# A nanobody against a Planctomycetota copper-binding protein

Target, a copper-binding protein from Planctomycetota (possibly a single domain): MQTSRRLLTLGIILGLGLAAGCQRGPSGKDAKGQSYELKGKVTAVDLKKPAVTLDHQDIPGLMKAMQMEFRVEDAKLLEGIKPGDEVKGELVKEDSGPVITRLQKTVREP

Starting nanobody, numbered sequentially along the chain: DVQLQESGGGLVQAGGSLRLSCAASGSINNFWLVGWWRQAPGKEREFVARIAFDGDTKLADSVKGRFTISIDSAENTLALQMNRLKPEDTAVYYCFARNASDYWGQGTQVTVSS

Predicted starting complex, target first:
Amino acid sequence: MQTSRRLLTLGIILGLGLAAGCQRGPSGKDAKGQSYELKGKVTAVDLKKPAVTLDHQDIPGLMKAMQMEFRVEDAKLLEGIKPGDEVKGELVKEDSGPVITRLQKTVREP
Amino acid sequence: DVQLQESGGGLVQAGGSLRLSCAASGSINNFWLVGWWRQAPGKEREFVARIAFDGDTKLADSVKGRFTISIDSAENTLALQMNRLKPEDTAVYYCFARNASDYWGQGTQVTVSS
Repeated sequence: MQTSRRLLTLGIILGLGLAAGCQRGPSGKDAKGQSYELKGKVTAVDLKKPAVTLDHQDIPGLMKAMQMEFRVEDAKLLEGIKPGDEVKGELVKEDSGPVITRLQKTVREP
Repeated sequence: DVQLQESGGGLVQAGGSLRLSCAASGSINNFWLVGWWRQAPGKEREFVARIAFDGDTKLADSVKGRFTISIDSAENTLALQMNRLKPEDTAVYYCFARNASDYWGQGTQVTVSS
């Protein structure tokens, strides 16, 4: 039965979604107000995933300051974003992990 | 690319304990999820336990109270402490990590004899 090695991967994705019952992940960005602000410095960009890696500041209620790769909701959010940029944005929790829904380069003016 | 390597599997009598470890080539704290799945002969791979990026933990009902999942940040490893093992816990145990991609270890055999 060669239905697939892909099935193992998909099953695992669905299996990780088993925890989703507790995280009734709010699609629709959880417009009920469960988005989190983030700020940080870009360390890498991957336009194909699409994803951005940030050295981010503490995100109260969610995670401490650290370097983490985040999936972005739309590849357009990565336009003009490069390693070294300071950025701010928003993210939401989804069953598959955190997803950035807004991302803007911050302009540093003295 | 992320590489995951399990260790600590083996043969143990029912009622015994084993501790599995998974070493990651990148920082274990930088994943959205890290965890353990298992596959017994003739069965589908099933969820055992995981830790999410926000620290939330989950265990399958079949192992609650017997297994404990943890991260050792100093060693950069994910661990599964398995106590009061039963023959039905016999399986290949796989380390799993997720960020924008999914990563699997090679698996380590756990065999629980009666």

All structures and binding effects described here are computed, and none has been measured.

## CDR3 and the aromatic residue of CDR2

Round 1 makes R98I in the binder's CDR3, where the arginine only grazes S96 in a target loop. The substitution is predicted to be deleterious. The variant cannot be placed reliably on the target. So light a contact explains little, though a long, polar side chain may suit this spot better than a branched hydrophobic one.

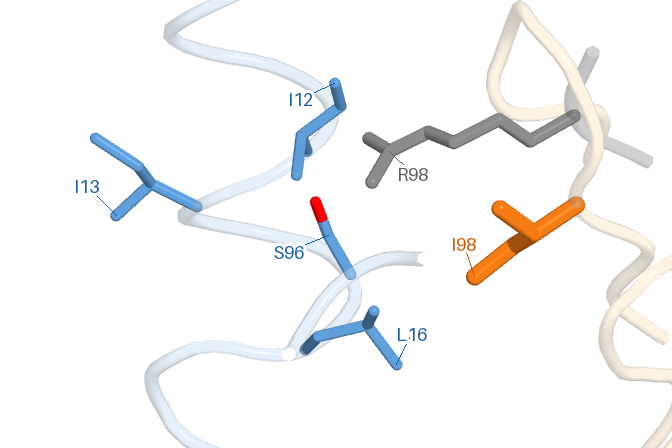
R98I near target S96, I12, I13 and L16, with the old side chain gray, the new one orange and target residues blue. Each close-up shows one of several predicted models, with close polar atoms joined by dashes; the text follows the consensus of the predictions, so the two can differ.

Round 2 tests F53L in CDR2, replacing a ring that lies against target L62, M63, K93, G97 and P98. This is predicted to be deleterious, and no dependable binding mode emerges. Leucine keeps the hydrophobic character but may cover this largely nonpolar patch less well.

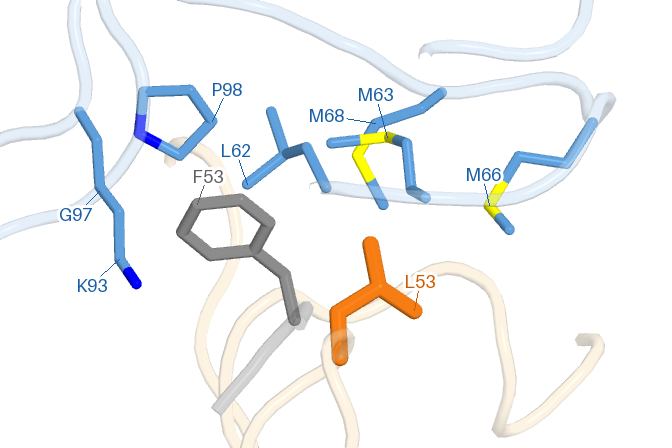
F53L among target L62, M63, K93, G97 and P98.

Round 3 combines R50E/F96L/R98L/N99V. Binder R50 and F96 have no stable contacts, R98 brushes target S96, and N99 hydrogen-bonds to target E69. The set is predicted to be strongly deleterious, leaving the complex uncertain. Valine cannot supply asparagine's side-chain hydrogen bond, and R50E reverses a charge, but their effects cannot be separated from the rest.

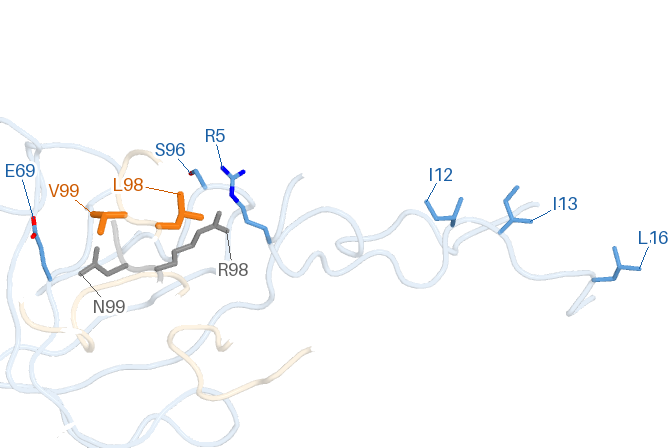
R98L and N99V with target E69, S96 and nearby I12, I13 and L16.

In round 4, N29D/F53L/N99S/S101F alters the F53 ring and N99's bond to target E69. It also replaces N29, lightly touching target M66 and M68, and S101, lightly touching target K49. The predicted effect is deleterious, with no trustworthy placement. F53L was already unfavorable alone, so little can be inferred about its companions.

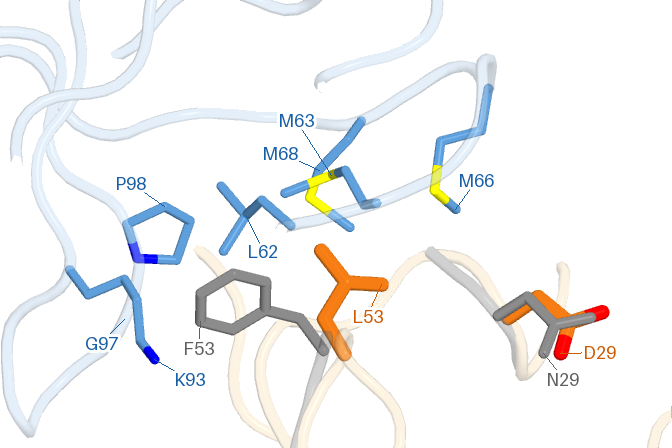
F53L and N29D laid onto the earlier pose, with target L62, M63, M66, M68 and P98.

Round 5 introduces F53I/D56E/F96G/S101G. Besides the F53 ring and S101's marginal contact with target K49, it changes D56 and F96, neither steadily engaged. The combination is predicted to be neutral, and the starting sequence remains the working design.

The binder shifts, setting I53 against target M63 and M66, while G101 grazes target R71. Binder W32 gains target L62 and K93 but loses F70, R71 and its hydrogen bond to the E69 backbone; binder A100 now meets target F70. These exchanges may roughly cancel, so an aliphatic residue at 53 can be tolerated in at least one setting.

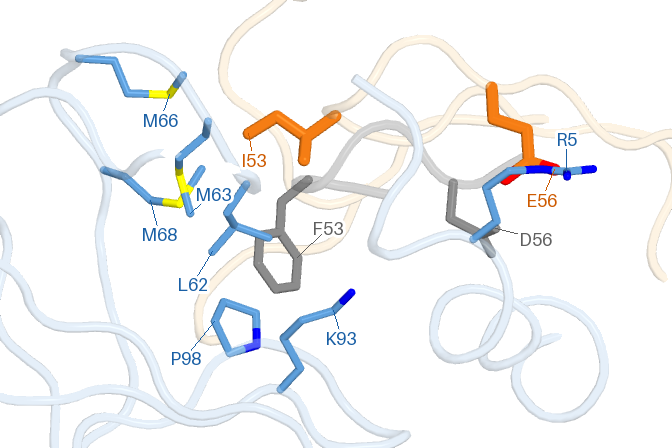
F53I and D56E with target L62, M63, M66, M68 and K93.

## Position 50 and the CDR1 loop

Round 6 tries R50W, at an arginine with no lasting target contact. The tryptophan is predicted to be deleterious, and the model cannot settle on a complex. No lost contact accounts for this, although the bulky ring might crowd neighboring loops.

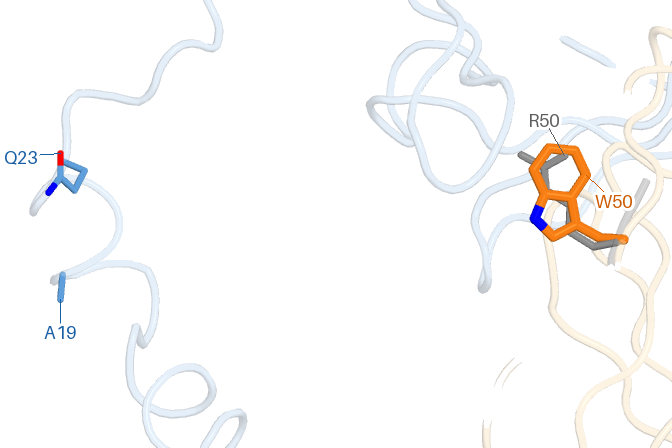
R50W with target A19 and Q23.

Round 7 makes F31L/W32R/R50F/F53Y. Binder F31 skims target M68, R50 is unengaged, and F53 occupies its nonpolar patch. W32 spreads across target M68, E69, F70, R71, G97 and P98 and hydrogen-bonds to the E69 backbone. Together the substitutions are predicted to be strongly deleterious, with no reliable pose. Trading the broad indole for a positive charge near target R71 is a plausible cause, but it is not isolated.

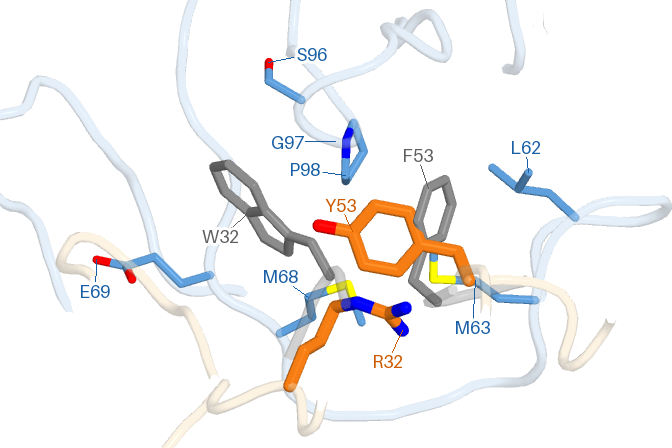
F53Y and W32R laid onto the earlier pose, with target L62, M63, M68, E69 and P98.

Round 8 pairs N30D/F31I. Binder N30 hydrogen-bonds to the backbone of target Q67, in a strand, and F31 is at the fringe of target M68. A strongly deleterious effect is predicted, and the placement becomes uncertain. Aspartate lacks asparagine's side-chain donor, and a β-branched isoleucine could reshape CDR1; either might contribute.

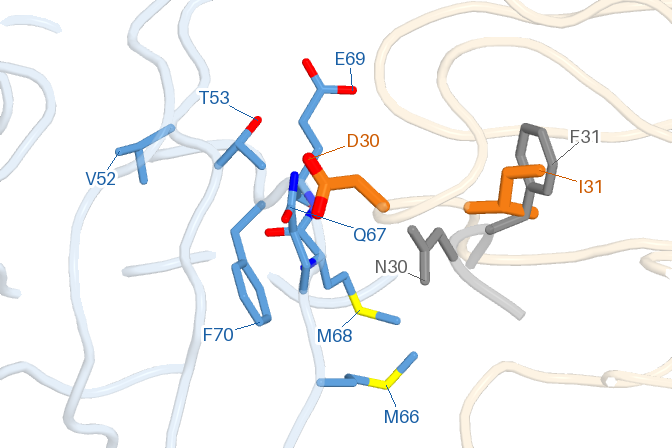
N30D and F31I laid onto the earlier pose, with target M66, Q67, M68 and E69.

## Around target K93, D95 and S96

Round 9 brings in A52D/D56Y/R98K/A100V. Binder A52 and D56 make no consistent contacts, R98 grazes target S96, and A100 rests against target K49. The set is predicted to be beneficial and becomes the working design.

In a shifted pose, D52 forms a salt bridge with target K93, which Y56 touches lightly. K98 settles against target S96, and V100 reaches both target K49 and E69. The unchanged binder R50 gains a salt bridge with target D95. Better charge pairing and closer packing probably help, though no single substitution can take the credit.

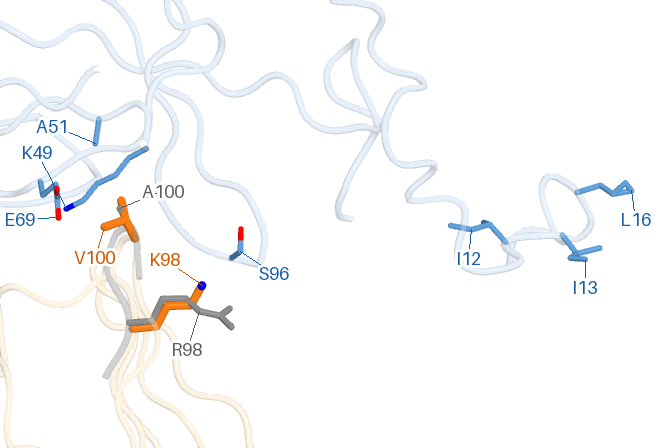
A100V and R98K with target K49, A51, E69 and S96.

Round 10 makes L33I in CDR1, where leucine has only a glancing contact with target D95. This is predicted to be beneficial and is carried forward. The pose moves again: I33 fits against target S96, and binder N30 loses its hydrogen bond to target Q67. Since the two side chains are isomers, the gain probably comes from shape, and the N30 bond appears dispensable here.

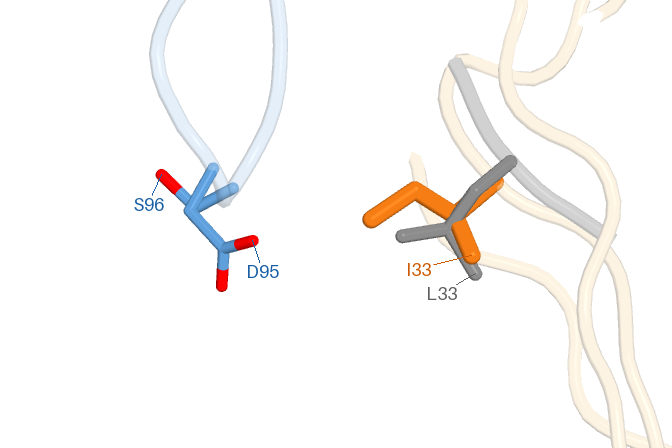
L33I beside target D95 and S96.

Round 11 tests F53Q/D54T. F53 still covers its patch, while binder D54 lies against target L62 and K93, forms a salt bridge with K93 and makes a backbone hydrogen bond to target R5. The pair is predicted to be strongly deleterious, and no convincing complex results. A polar amide on a nonpolar surface and a lost negative charge are both likely costs.

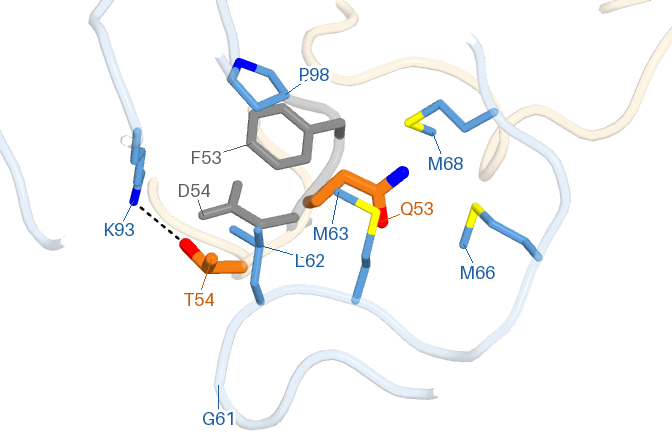
F53Q and D54T with target L62, M63, K93 and P98.

## The periphery and the CDR2 face

Round 12 makes F31L/L59S. Binder F31 just reaches target M68, and L59 has no stable contact. The pair is predicted to be beneficial and joins the working design. The pose shifts, but neither new residue steadily touches the target, so the contacts do not explain the gain. F31L also appeared in round 7, which suggests that the other substitutions drove that loss.

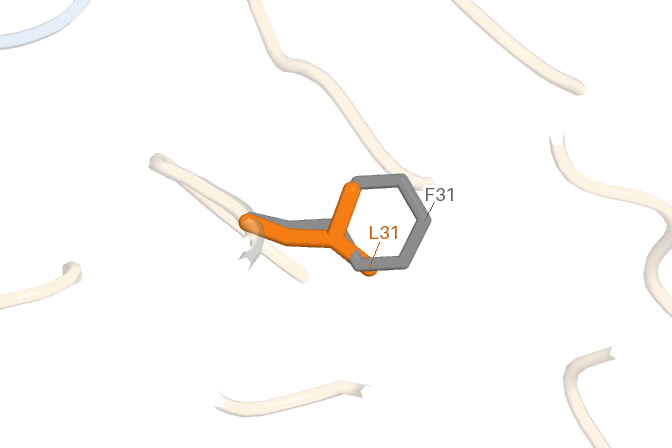
F31L, with the old binder laid onto the new pose and no target residue close enough to be drawn.

Round 13 applies F53D to the ring lying against target L62, M63, K93, G97 and P98. It is predicted to be strongly deleterious, with no credible placement. Although target K93 is nearby, a small carboxylate probably cannot replace the nonpolar coverage and is costly to bury.

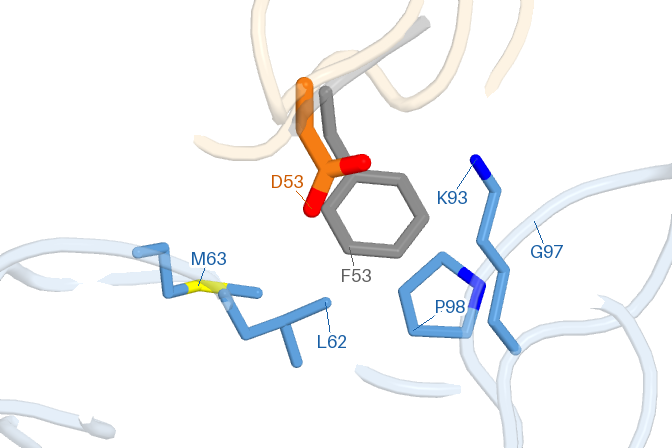
F53D laid onto the earlier pose, with target L62, M63, K93, G97 and P98.

Round 14 combines W32V/R50Y/D54E/Y56H. Binder W32 spans target M68, F70, R71, G97 and P98 and bonds to the E69 backbone. R50 pairs with target D95 through a salt bridge and a hydrogen bond to its backbone. D54 contacts target L62 and bridges to K93, which Y56 brushes. The predicted result is strongly deleterious, and the pose is unresolved. Shrinking the tryptophan and removing the arginine's charge are both plausible causes.

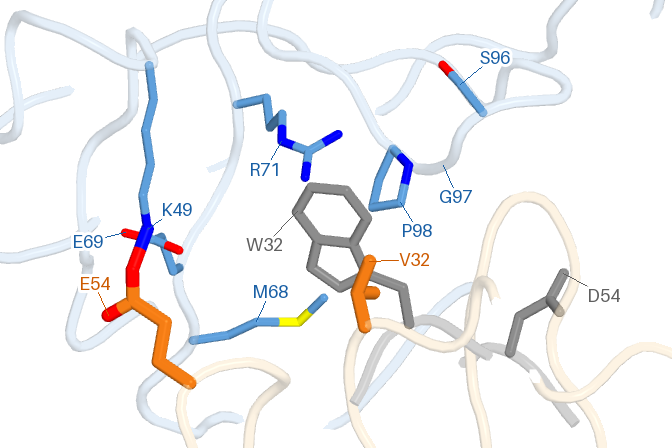
W32V and D54E with target M68, E69, R71, G97 and P98.

Round 15 tries D54N alone, at the aspartate that touches target L62 and forms a salt bridge with K93. This too is predicted to be strongly deleterious, and the binder has no dependable position. Asparagine is nearly the same size, so the missing charge is the likely reason, even with binder D52 still present.

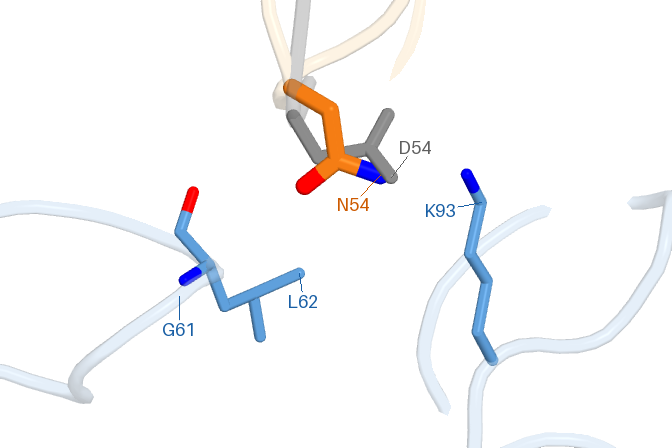
D54N with target G61, L62 and K93.

Round 16 makes R50N, replacing the arginine that engages both the side chain and backbone of target D95. The substitution is predicted to be strongly deleterious, with no well-defined complex. Asparagine is probably too short and lacks the complementary charge. R50W was unfavorable even before that bridge appeared, so the arginine may have another role as well.

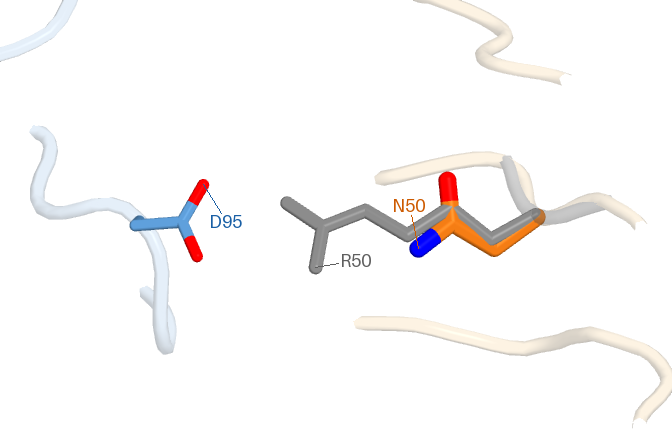
R50N laid onto the earlier pose, with target D95.

## The complex and the target's preferences

The best design is the one from round 12, carrying F31L/L33I/A52D/D56Y/L59S/R98K/A100V. Its interface is modelled with confidence, and its predicted binding is far better than that of the starting nanobody.

Final sequence: DVQLQESGGGLVQAGGSLRLSCAASGSINNLWIVGWWRQAPGKEREFVARIDFDGYTKSADSVKGRFTISIDSAENTLALQMNRLKPEDTAVYYCFAKNVSDYWGQGTQVTVSS

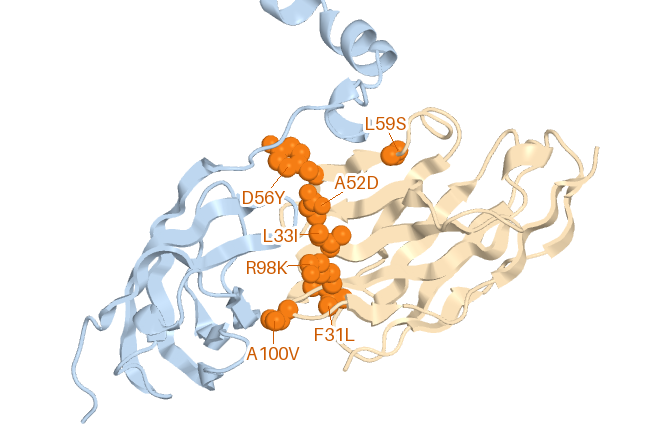
The whole final complex, with the target pale blue, the binder pale orange and side chains that differ from the start as orange spheres.

The predictions favor an aromatic center: binder W32 across the target strand from M68 to R71, and binder F53 against target L62 and M63, with both meeting target G97 and P98. W32 was only replaced alongside other substitutions, so its importance is inferred largely from its contacts.

Around that center they favor complementary charges, with aspartates at binder 52 and 54 facing target K93 and arginine at binder 50 facing target D95. Binder I33 and K98 fit against target S96, and binder V100 against target K49 and E69. Of the substitutions kept, only L33I was tested alone.

The predictions argue against neutralizing D54, replacing R50, putting isoleucine at binder 98, or making position 53 small or polar. Even leucine there falls short, and isoleucine only breaks even in combination, in a shifted pose.